The target is a methyl-accepting chemotaxis protein from Alphaproteobacteria, or possibly one domain of it.

Target sequence: MLTCLALVAFNVASLGDIPKMATDLEAEARTLAAVSTFSPDFVSRIEAFSGDAQRLSTSLQNAGVGQDMPCIFQGIANDAQERAAEFTDADTQTEQDAAFMNLRVLMEDTVMLAPLAASAAADRADERNIALR

The site is mostly helical, with hydrophobic side chains bordered by acidic ones and an N-terminal loop at one edge. The binder is a helical miniprotein of 89 residues.

Starting binder sequence: MSKKEEIIELLFDFFDFVAKEVGDEEVRQYFFRAFRRLIRLVRKGKLSEEEVEEIFEELREEVSDEDIDDEEIFEEFLEYKEKIIELLR

Predicted structure:
Amino acid sequence: MLTCLALVAFNVASLGDIPKMATDLEAEARTLAAVSTFSPDFVSRIEAFSGDAQRLSTSLQNAGVGQDMPCIFQGIANDAQERAAEFTDADTQTEQDAAFMNLRVLMEDTVMLAPLAASAAADRADERNIALR
Amino acid sequence: MSKKEEIIELLFDFFDFVAKEVGDEEVRQYFFRAFRRLIRLVRKGKLSEEEVEEIFEELREEVSDEDIDDEEIFEEFLEYKEKIIELLR
């Protein structure tokens, strides 16, 4: 199986912790999607979200949770880096408005997909528990 | 199973296929972005045949045709596209 991971993530979670990690990422995404005004720390918050998505991706892969889930969250982490760069590089109101809209789309995708990762991890944990019997 | 649920299930089959068969990470991510957009539109009740065609054509334009595996992947991709369109009708 080909891995989607390009970089080593720090603080990889165990299988039992993945549902909480995914739920926390969903909550981050909801918070960022609700932001209606720019703040000084906004870029660093997007970068922190990217790191959290990367850690989820690596944790899913190491725990053997699905074939597609690690790739999906690696892509979300990569896109979040691009969203952060778009805010950093925006020189006009039009560019800033576009960056804001692009970020909301990415956060909505995360809100949609993170619960699926949590469910997949929970199913994997049940499979492992059954196999130990 | 509703038509919406069938399309979403088909799209997750696409995700799994692409994750397994596409070796180039940049190409994989173009596919995954297109699939995320499709799932979002299905859940909002806004996916149409025209939008499916547009998304698939945009994806084709973005993906390099440097590898025979990419060509075979596009043939499979077109089959999934036609299945989605049939379900929308």
């Amino acid at each position: 199986m080909l891995t989607c991971l390009a970089l080593v993530a720090f603080n990889v979670a165990s299988l039992g912790d993945i549902p909480k990690m995914a739920t926390d990422l969903e909550a981050e995404a909801r918070t960022l999607a609700a932001v209606s005004t720019f703040s000084p720390d906004f870029v660093s918050r997007i970068e922190a979200f990217s790191g959290d998505a990367q850690r989820l991706s690596t944790s899913l892969q190491n725990a053997g949770v699905g074939q597609d889930m690690p790739c999906i969250f690696q892509g979300i982490a990569n896109d979040a880096q691009e969203r952060a760069a778009e805010f950093t590089d925006a020189d006009t109101q039009t560019e800033q408005d576009a960056a804001f809209m692009n970020l909301r789309v990415l956060m909505e995708d995360t809100v949609m997909l993170a619960p699926l990762a949590a469910s997949a991890a929970a199913d994997r944990a049940d499979e492992r528990n059954i196999a130990l019997r | 199973m509703s038509k919406k649920e069938e399309i979403i299930e088909l799209l997750f089959d696409f995700f799994d296929f692409v994750a397994k068969e596409v070796g180039d990470e940049e190409v994989r991510q173009y596919f995954f972005r297109a699939f995320r957009r499709l799932i979002r539109l299905v859940r909002k009740g806004k996916l149409s045949e025209e939008e499916v065609e547009e998304i698939f054509e945009e994806l084709r334009e973005e993906v390099s045709d440097e590898d025979i595996d990419d060509e075979e992947i596009f043939e499979e991709f077109l089959e999934y596209k036609e299945k989605i369109i049939e379900l929308l009708r």

All structures and shifts in binding described here are computed, and none has been checked by experiment. Each step mutates the incumbent, the best design so far. Residues belong to the binder unless assigned to the target.

## Step 1: Asp16Lys

Asp16, in helix 1, only grazes target Gln67 and Asp68. The Asp16Lys form is predicted to grip the target far less tightly and is dropped. No reliable bound arrangement emerges. The contacts do not explain this, since lysine would seem to suit a neighboring carboxylate.

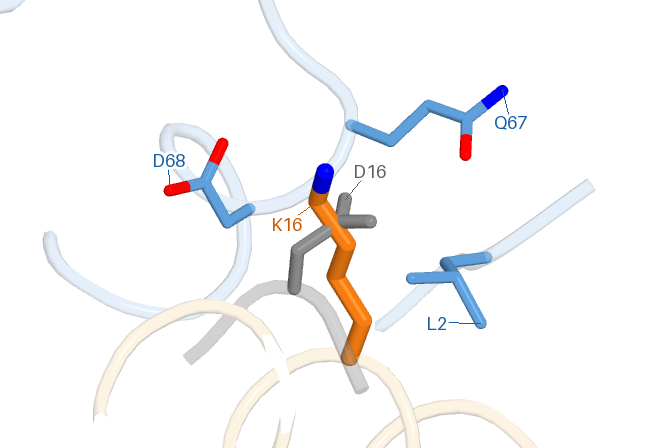
Asp16Lys, with the old side chain gray, the new one orange, and target Leu2, Gln67 and Asp68 blue. Each close-up shows one of several predicted models, with close polar atoms joined by dashes; some don't hold up in repeat predictions, and the text doesn't count them.

## Step 2: Ile39Leu

Ile39, in helix 2, rests against target Met112. For binding, Ile39Leu is predicted to be beneficial, and it is carried forward. Leucine keeps that contact and adds target Leu113. Moving the branch farther from the backbone probably fits this hydrophobic patch better.

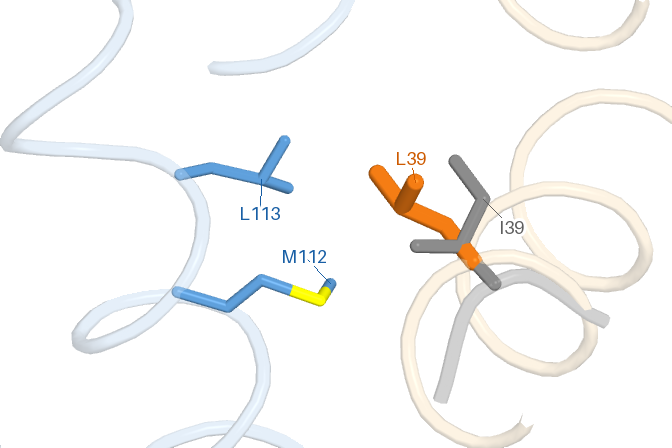
Ile39Leu beside target Met112 and Leu113.

## Step 3: Arg40Tyr

Arg40, in helix 2, lies against target Glu108 and Met112 and forms a salt bridge with target Asp109. With Arg40Tyr, the binder is expected to fall far short of the incumbent, which stays. The variant cannot be placed with confidence, plausibly because a neutral ring cannot replace a positive charge among carboxylates.

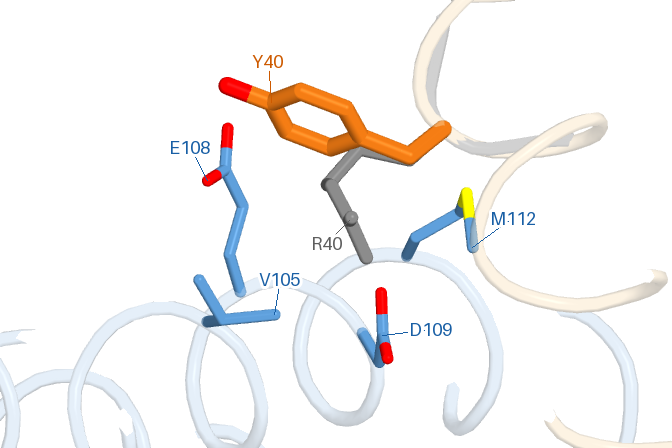
Arg40Tyr overlaid on the incumbent's pose, near target Glu108, Asp109 and Met112.

## Step 4: Arg28Gln + Glu53Arg

Arg28, in helix 2, hydrogen-bonds to target Thr3, while Glu53, in helix 3, has no lasting target contact. Per the model, the pair probably boosts affinity, and both mutations are kept.

Gln28 retains the hydrogen bond and also touches target Cys4. The backbones of Ala19 and Val22 gain hydrogen bonds to target Thr3, although Phe12 loses target Leu116. The shorter glutamine may let the target's loop settle closer, but neither mutation is tested alone.

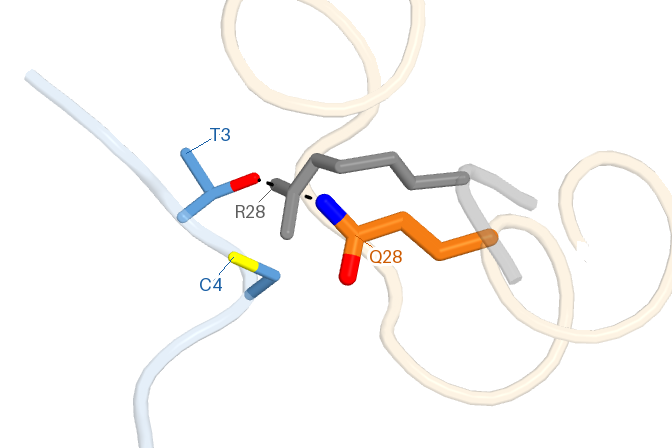
Arg28Gln beside target Thr3 and Cys4.

## Step 5: Phe15Ala

Phe15, in helix 1, contacts target Asp68, Cys71 and Ile72. The Phe15Ala form is predicted to grip more tightly and becomes the incumbent.

Alanine touches only target Asp68, but Phe12 gains target Leu113 and Leu116, and Phe32 trades target Cys4 for Cys71. Ala19 loses its hydrogen bonds to target Thr3. Removing one ring apparently lets the neighboring rings seat better.

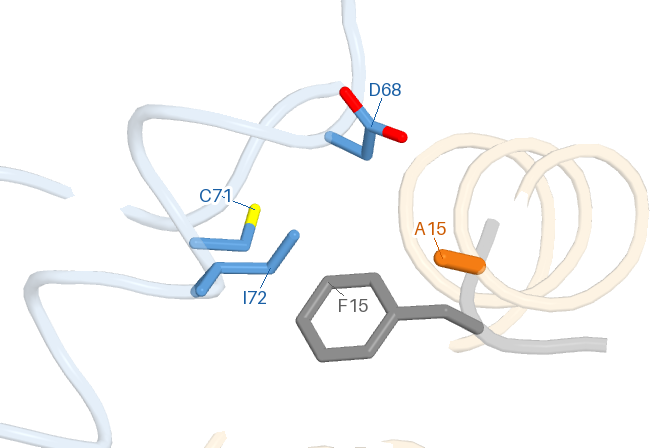
Phe15Ala beside target Asp68, Cys71 and Ile72.

## Step 6: Lys20Tyr + Phe32Tyr + Arg36Lys

Lys20, in helix 1, touches target Gln67. In helix 2, Phe32 covers target Cys71 and Ile72, while Arg36 lies along target Ile76 and Leu113 and pairs with target Asp79 and Asp109. For binding, the combination is predicted to be strongly detrimental, and it is discarded.

No dependable complex results. Lysine may fail to span both carboxylates, or the hydroxyl of Tyr32 may suit its nonpolar surroundings poorly, but the three effects cannot be separated.

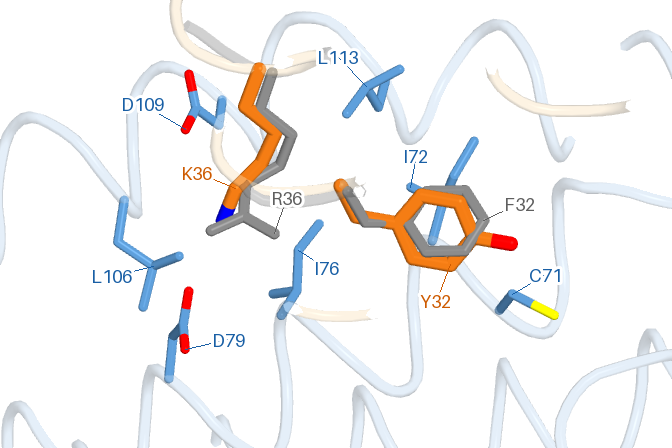
Arg36Lys and Phe32Tyr overlaid on the incumbent's pose, near target Cys71, Ile72, Asp79 and Asp109.

## Step 7: Lys20Val + Val52Ala

Lys20 leans on target Gln67, and Val52, in helix 3, has no steady partner on the target. With both mutations, the binder is expected to track the incumbent closely, so neither is kept. Val20 still touches target Gln67, while Leu39 loses target Leu113. The charge at position 20 appears dispensable.

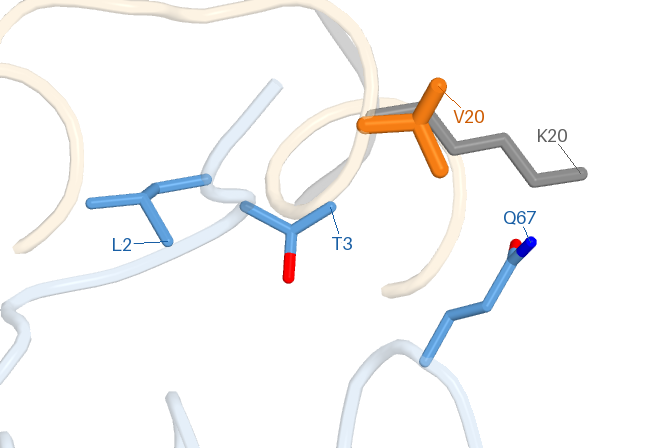
Lys20Val beside target Leu2, Thr3 and Gln67.

## Step 8: Ile84Val

Ile84 lies in helix 4, away from the interface. Per the model, Ile84Val probably does not alter affinity, and the incumbent stands. Valine is likewise out of the target's reach.

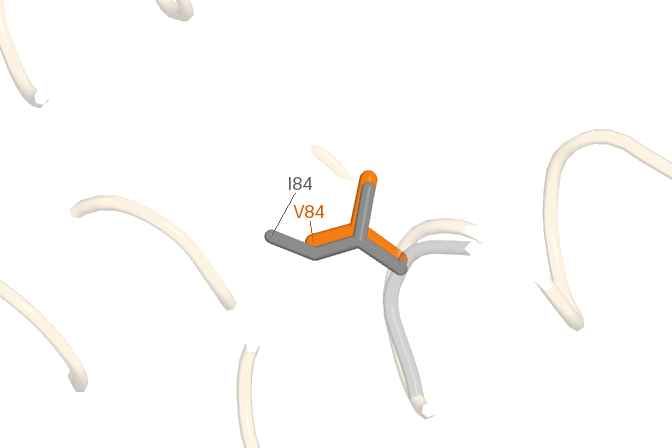
Ile84Val, with no target residue close enough to draw.

## Step 9: Asp16Lys + Arg43Val + Phe77Leu

Asp16 brushes target Gln67 and Asp68, and Arg43, in helix 2, rests on target Met112. Phe77, in helix 4, makes no stable target contact. The triple mutant is predicted to grip more tightly, and all three mutations are carried forward.

Lys16 forms a salt bridge with target Asp68, and Val43 maintains the contact with target Met112. The new ion pair is a tempting explanation, yet Asp16Lys alone fares badly in step 1. Its effect seems to depend on its companions or on the mutations adopted since, and no single change can take the credit.

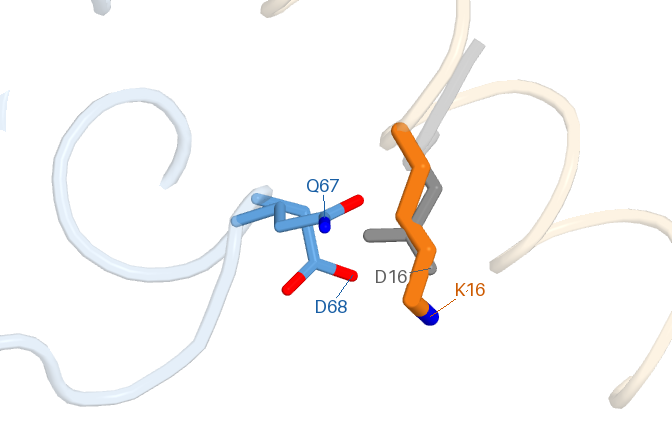
Asp16Lys beside target Gln67 and Asp68.

## Step 10: Asp67Gly

Asp67 sits in a binder loop, clear of the target. For binding, Asp67Gly is predicted to be neutral, and it is not adopted. Glycine makes no contact either, and Gln28 parts from target Cys4 at no evident cost.

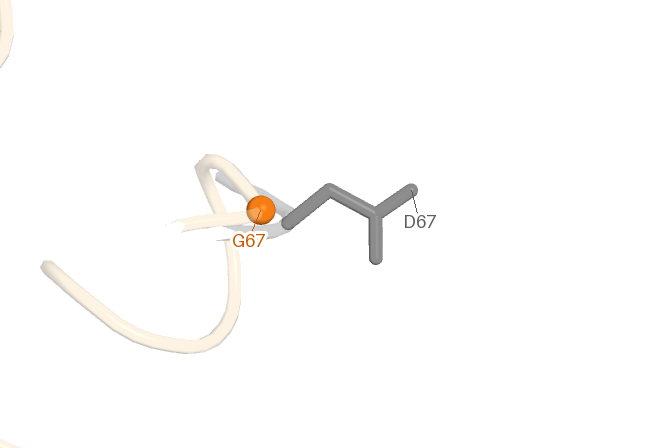
Asp67Gly, with no target residue near enough to show.

## Step 11: Arg40Tyr

Arg40 now lies against target Glu108 and still pairs with target Asp109. As long as Arg40Tyr is included, the binder is expected to underperform the incumbent severely, so arginine stays. Again no trustworthy pose is found. The same result in two backgrounds suggests that the salt bridge matters, though a poor fit of the ring could also contribute.

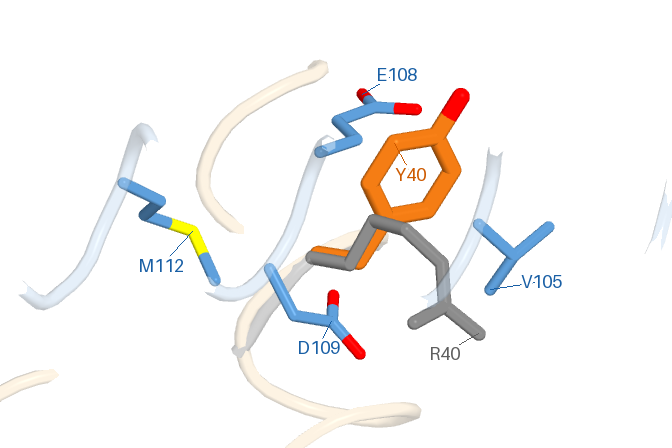
Arg40Tyr overlaid on the incumbent's pose, near target Val105, Glu108, Asp109 and Met112.

## Step 12: Lys20His

In the present incumbent, Lys20 has no persistent target contact. Per the model, Lys20His probably leaves affinity unchanged, and it is set aside.

His20 reaches target Met1, Leu2 and Gln67, Lys16 also meets target Gln67, and Ala19 regains its hydrogen bonds to target Thr3. These additions may count for little because peripheral polar groups are already well satisfied by water.

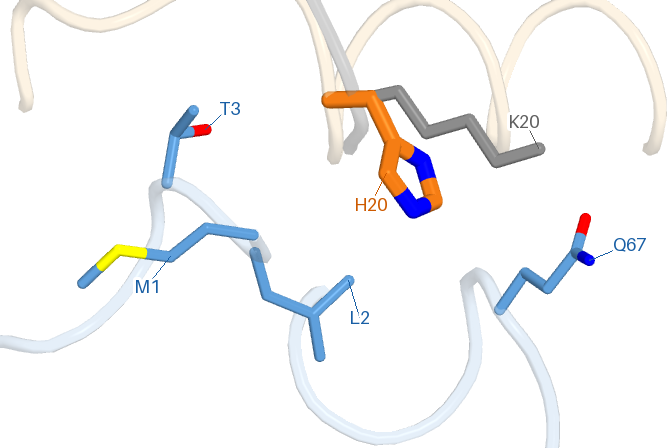
Lys20His beside target Met1, Leu2, Thr3 and Gln67.

## Step 13: Ile68Val

Ile68 is a binder loop residue outside the interface. The Ile68Val form is predicted to grip about as tightly, and the incumbent remains. Valine stays clear of the target, and the contact between Gln28 and target Cys4 again lapses without apparent penalty.

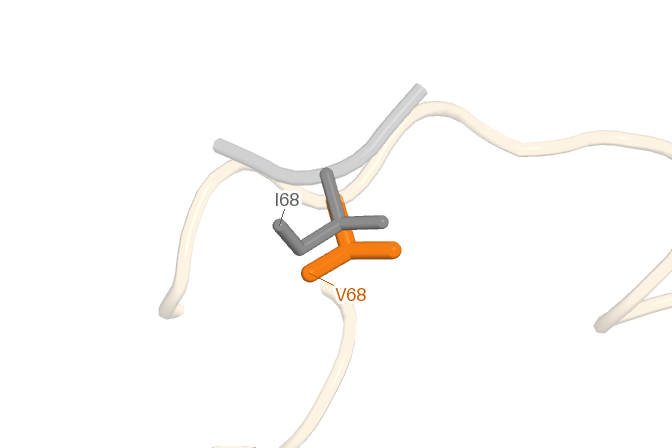
Ile68Val, with no target residue within drawing range.

## Step 14: Lys3Arg + Tyr30Phe + Glu82Asn

These residues lie in helices 1, 2 and 4, respectively, and none steadily engages the target. For binding, the set is predicted to be neutral, and it is not retained. The replacements make no lasting contacts either, which probably accounts for the result.

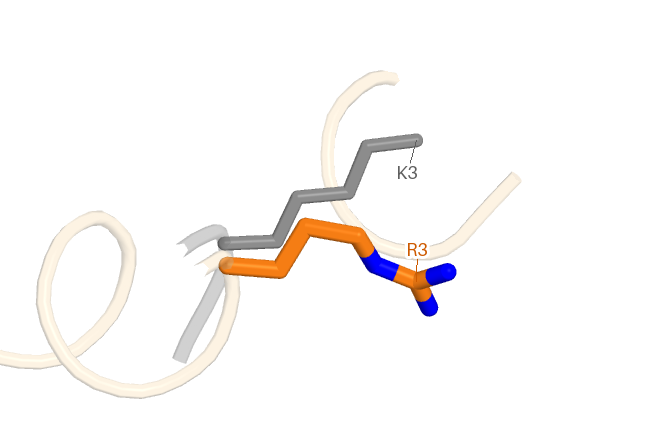
Lys3Arg, with no target residue close enough to appear.

## Step 15: Gly23Thr + Glu25Gly

Gly23, in the loop before helix 2, skims target Thr3, and Glu25, in that helix, skims target Cys4 and Asn78. With this pair, the binder is expected to keep level with the incumbent, which stays. Neither new residue holds a target contact, suggesting that the original glancing ones contribute little.

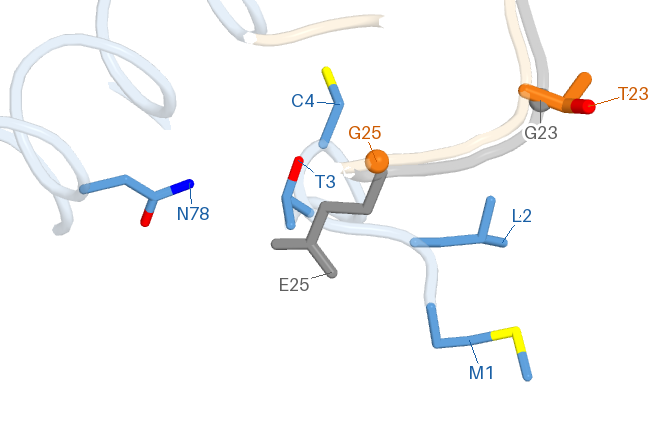
Gly23Thr and Glu25Gly near target Thr3, Cys4 and Asn78.

## Step 16: Gln28Met

Gln28 hydrogen-bonds to target Thr3 and touches target Cys4. Per the model, Gln28Met probably does not change affinity, and glutamine is retained. Methionine lies against both residues without the hydrogen bond, so nonpolar contact can apparently stand in for it.

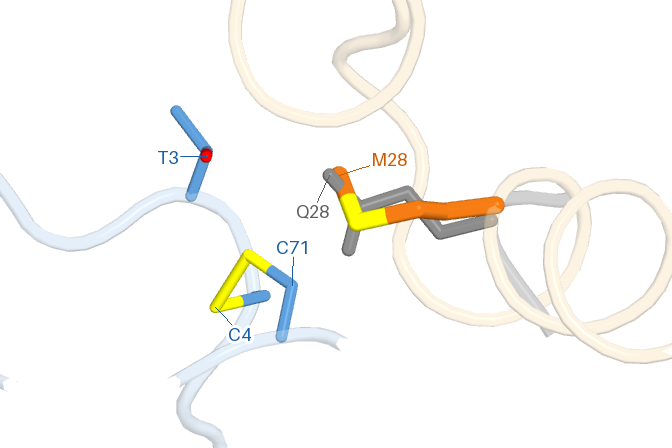
Gln28Met beside target Thr3, Cys4 and Cys71.

## Step 17: Lys16Phe + Gln28His + Arg36Glu

Lys16 pairs with target Asp68, Gln28 engages target Thr3 and Cys4, and Arg36 bridges target Asp79 and Asp109. This form is predicted to grip far less tightly and is rejected.

No convincing complex is obtained. A glutamate between two aspartates is a likely source of repulsion, although losing the Lys16 salt bridge or introducing His28 may also matter.

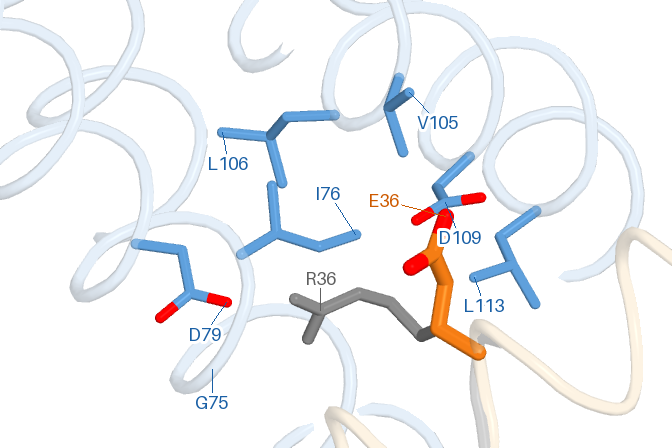
Arg36Glu overlaid on the incumbent's pose, near target Ile76, Asp79, Asp109 and Leu113.

## The resulting design

The best design is that of step 9, predicted to bind far better than the start. It carries Phe15Ala + Asp16Lys + Arg28Gln + Ile39Leu + Arg43Val + Glu53Arg + Phe77Leu.

Final binder sequence: MSKKEEIIELLFDFAKFVAKEVGDEEVQQYFFRAFRRLLRLVVKGKLSEEEVREIFEELREEVSDEDIDDEEIFEELLEYKEKIIELLR

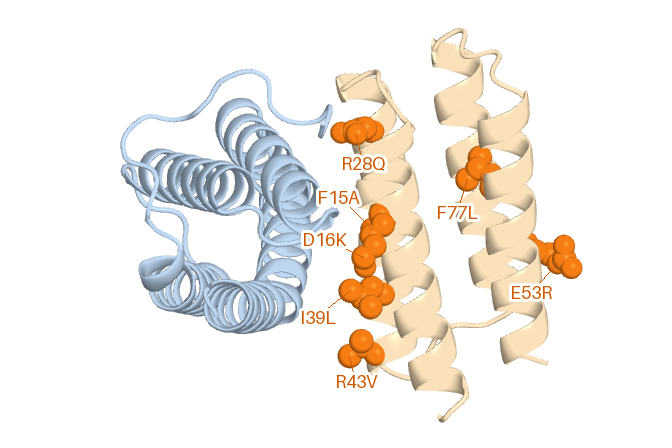
The final complex, with the target pale blue, the binder pale orange and the side chains that differ from the start as orange spheres.

The predictions favor a well-fitted hydrophobic center on helices 1 and 2. Phe12, Ala19, Phe32, Phe35, Leu39 and Val43 together cover target Cys71, Ile72, Met112, Leu113 and Leu116. Shape seems to count more than bulk: single mutations favor leucine over isoleucine at position 39 and alanine over phenylalanine at 15.

Around this center, they favor positive side chains facing the target's acids. Arg36 pairs with target Asp79 and Asp109, Arg40 with target Asp109, Arg33 with target Asp79 and Glu82, and Lys44 with target Glu108. Lys16 can pair with target Asp68, but its value depends on the background. Glutamine or methionine serves at position 28, position 20 tolerates several side chains, and changes confined to distant positions make little difference.

The predictions argue against tyrosine at position 40 and, less directly, against replacing Arg36, since both combinations that do so fare badly, even the one that preserves its charge.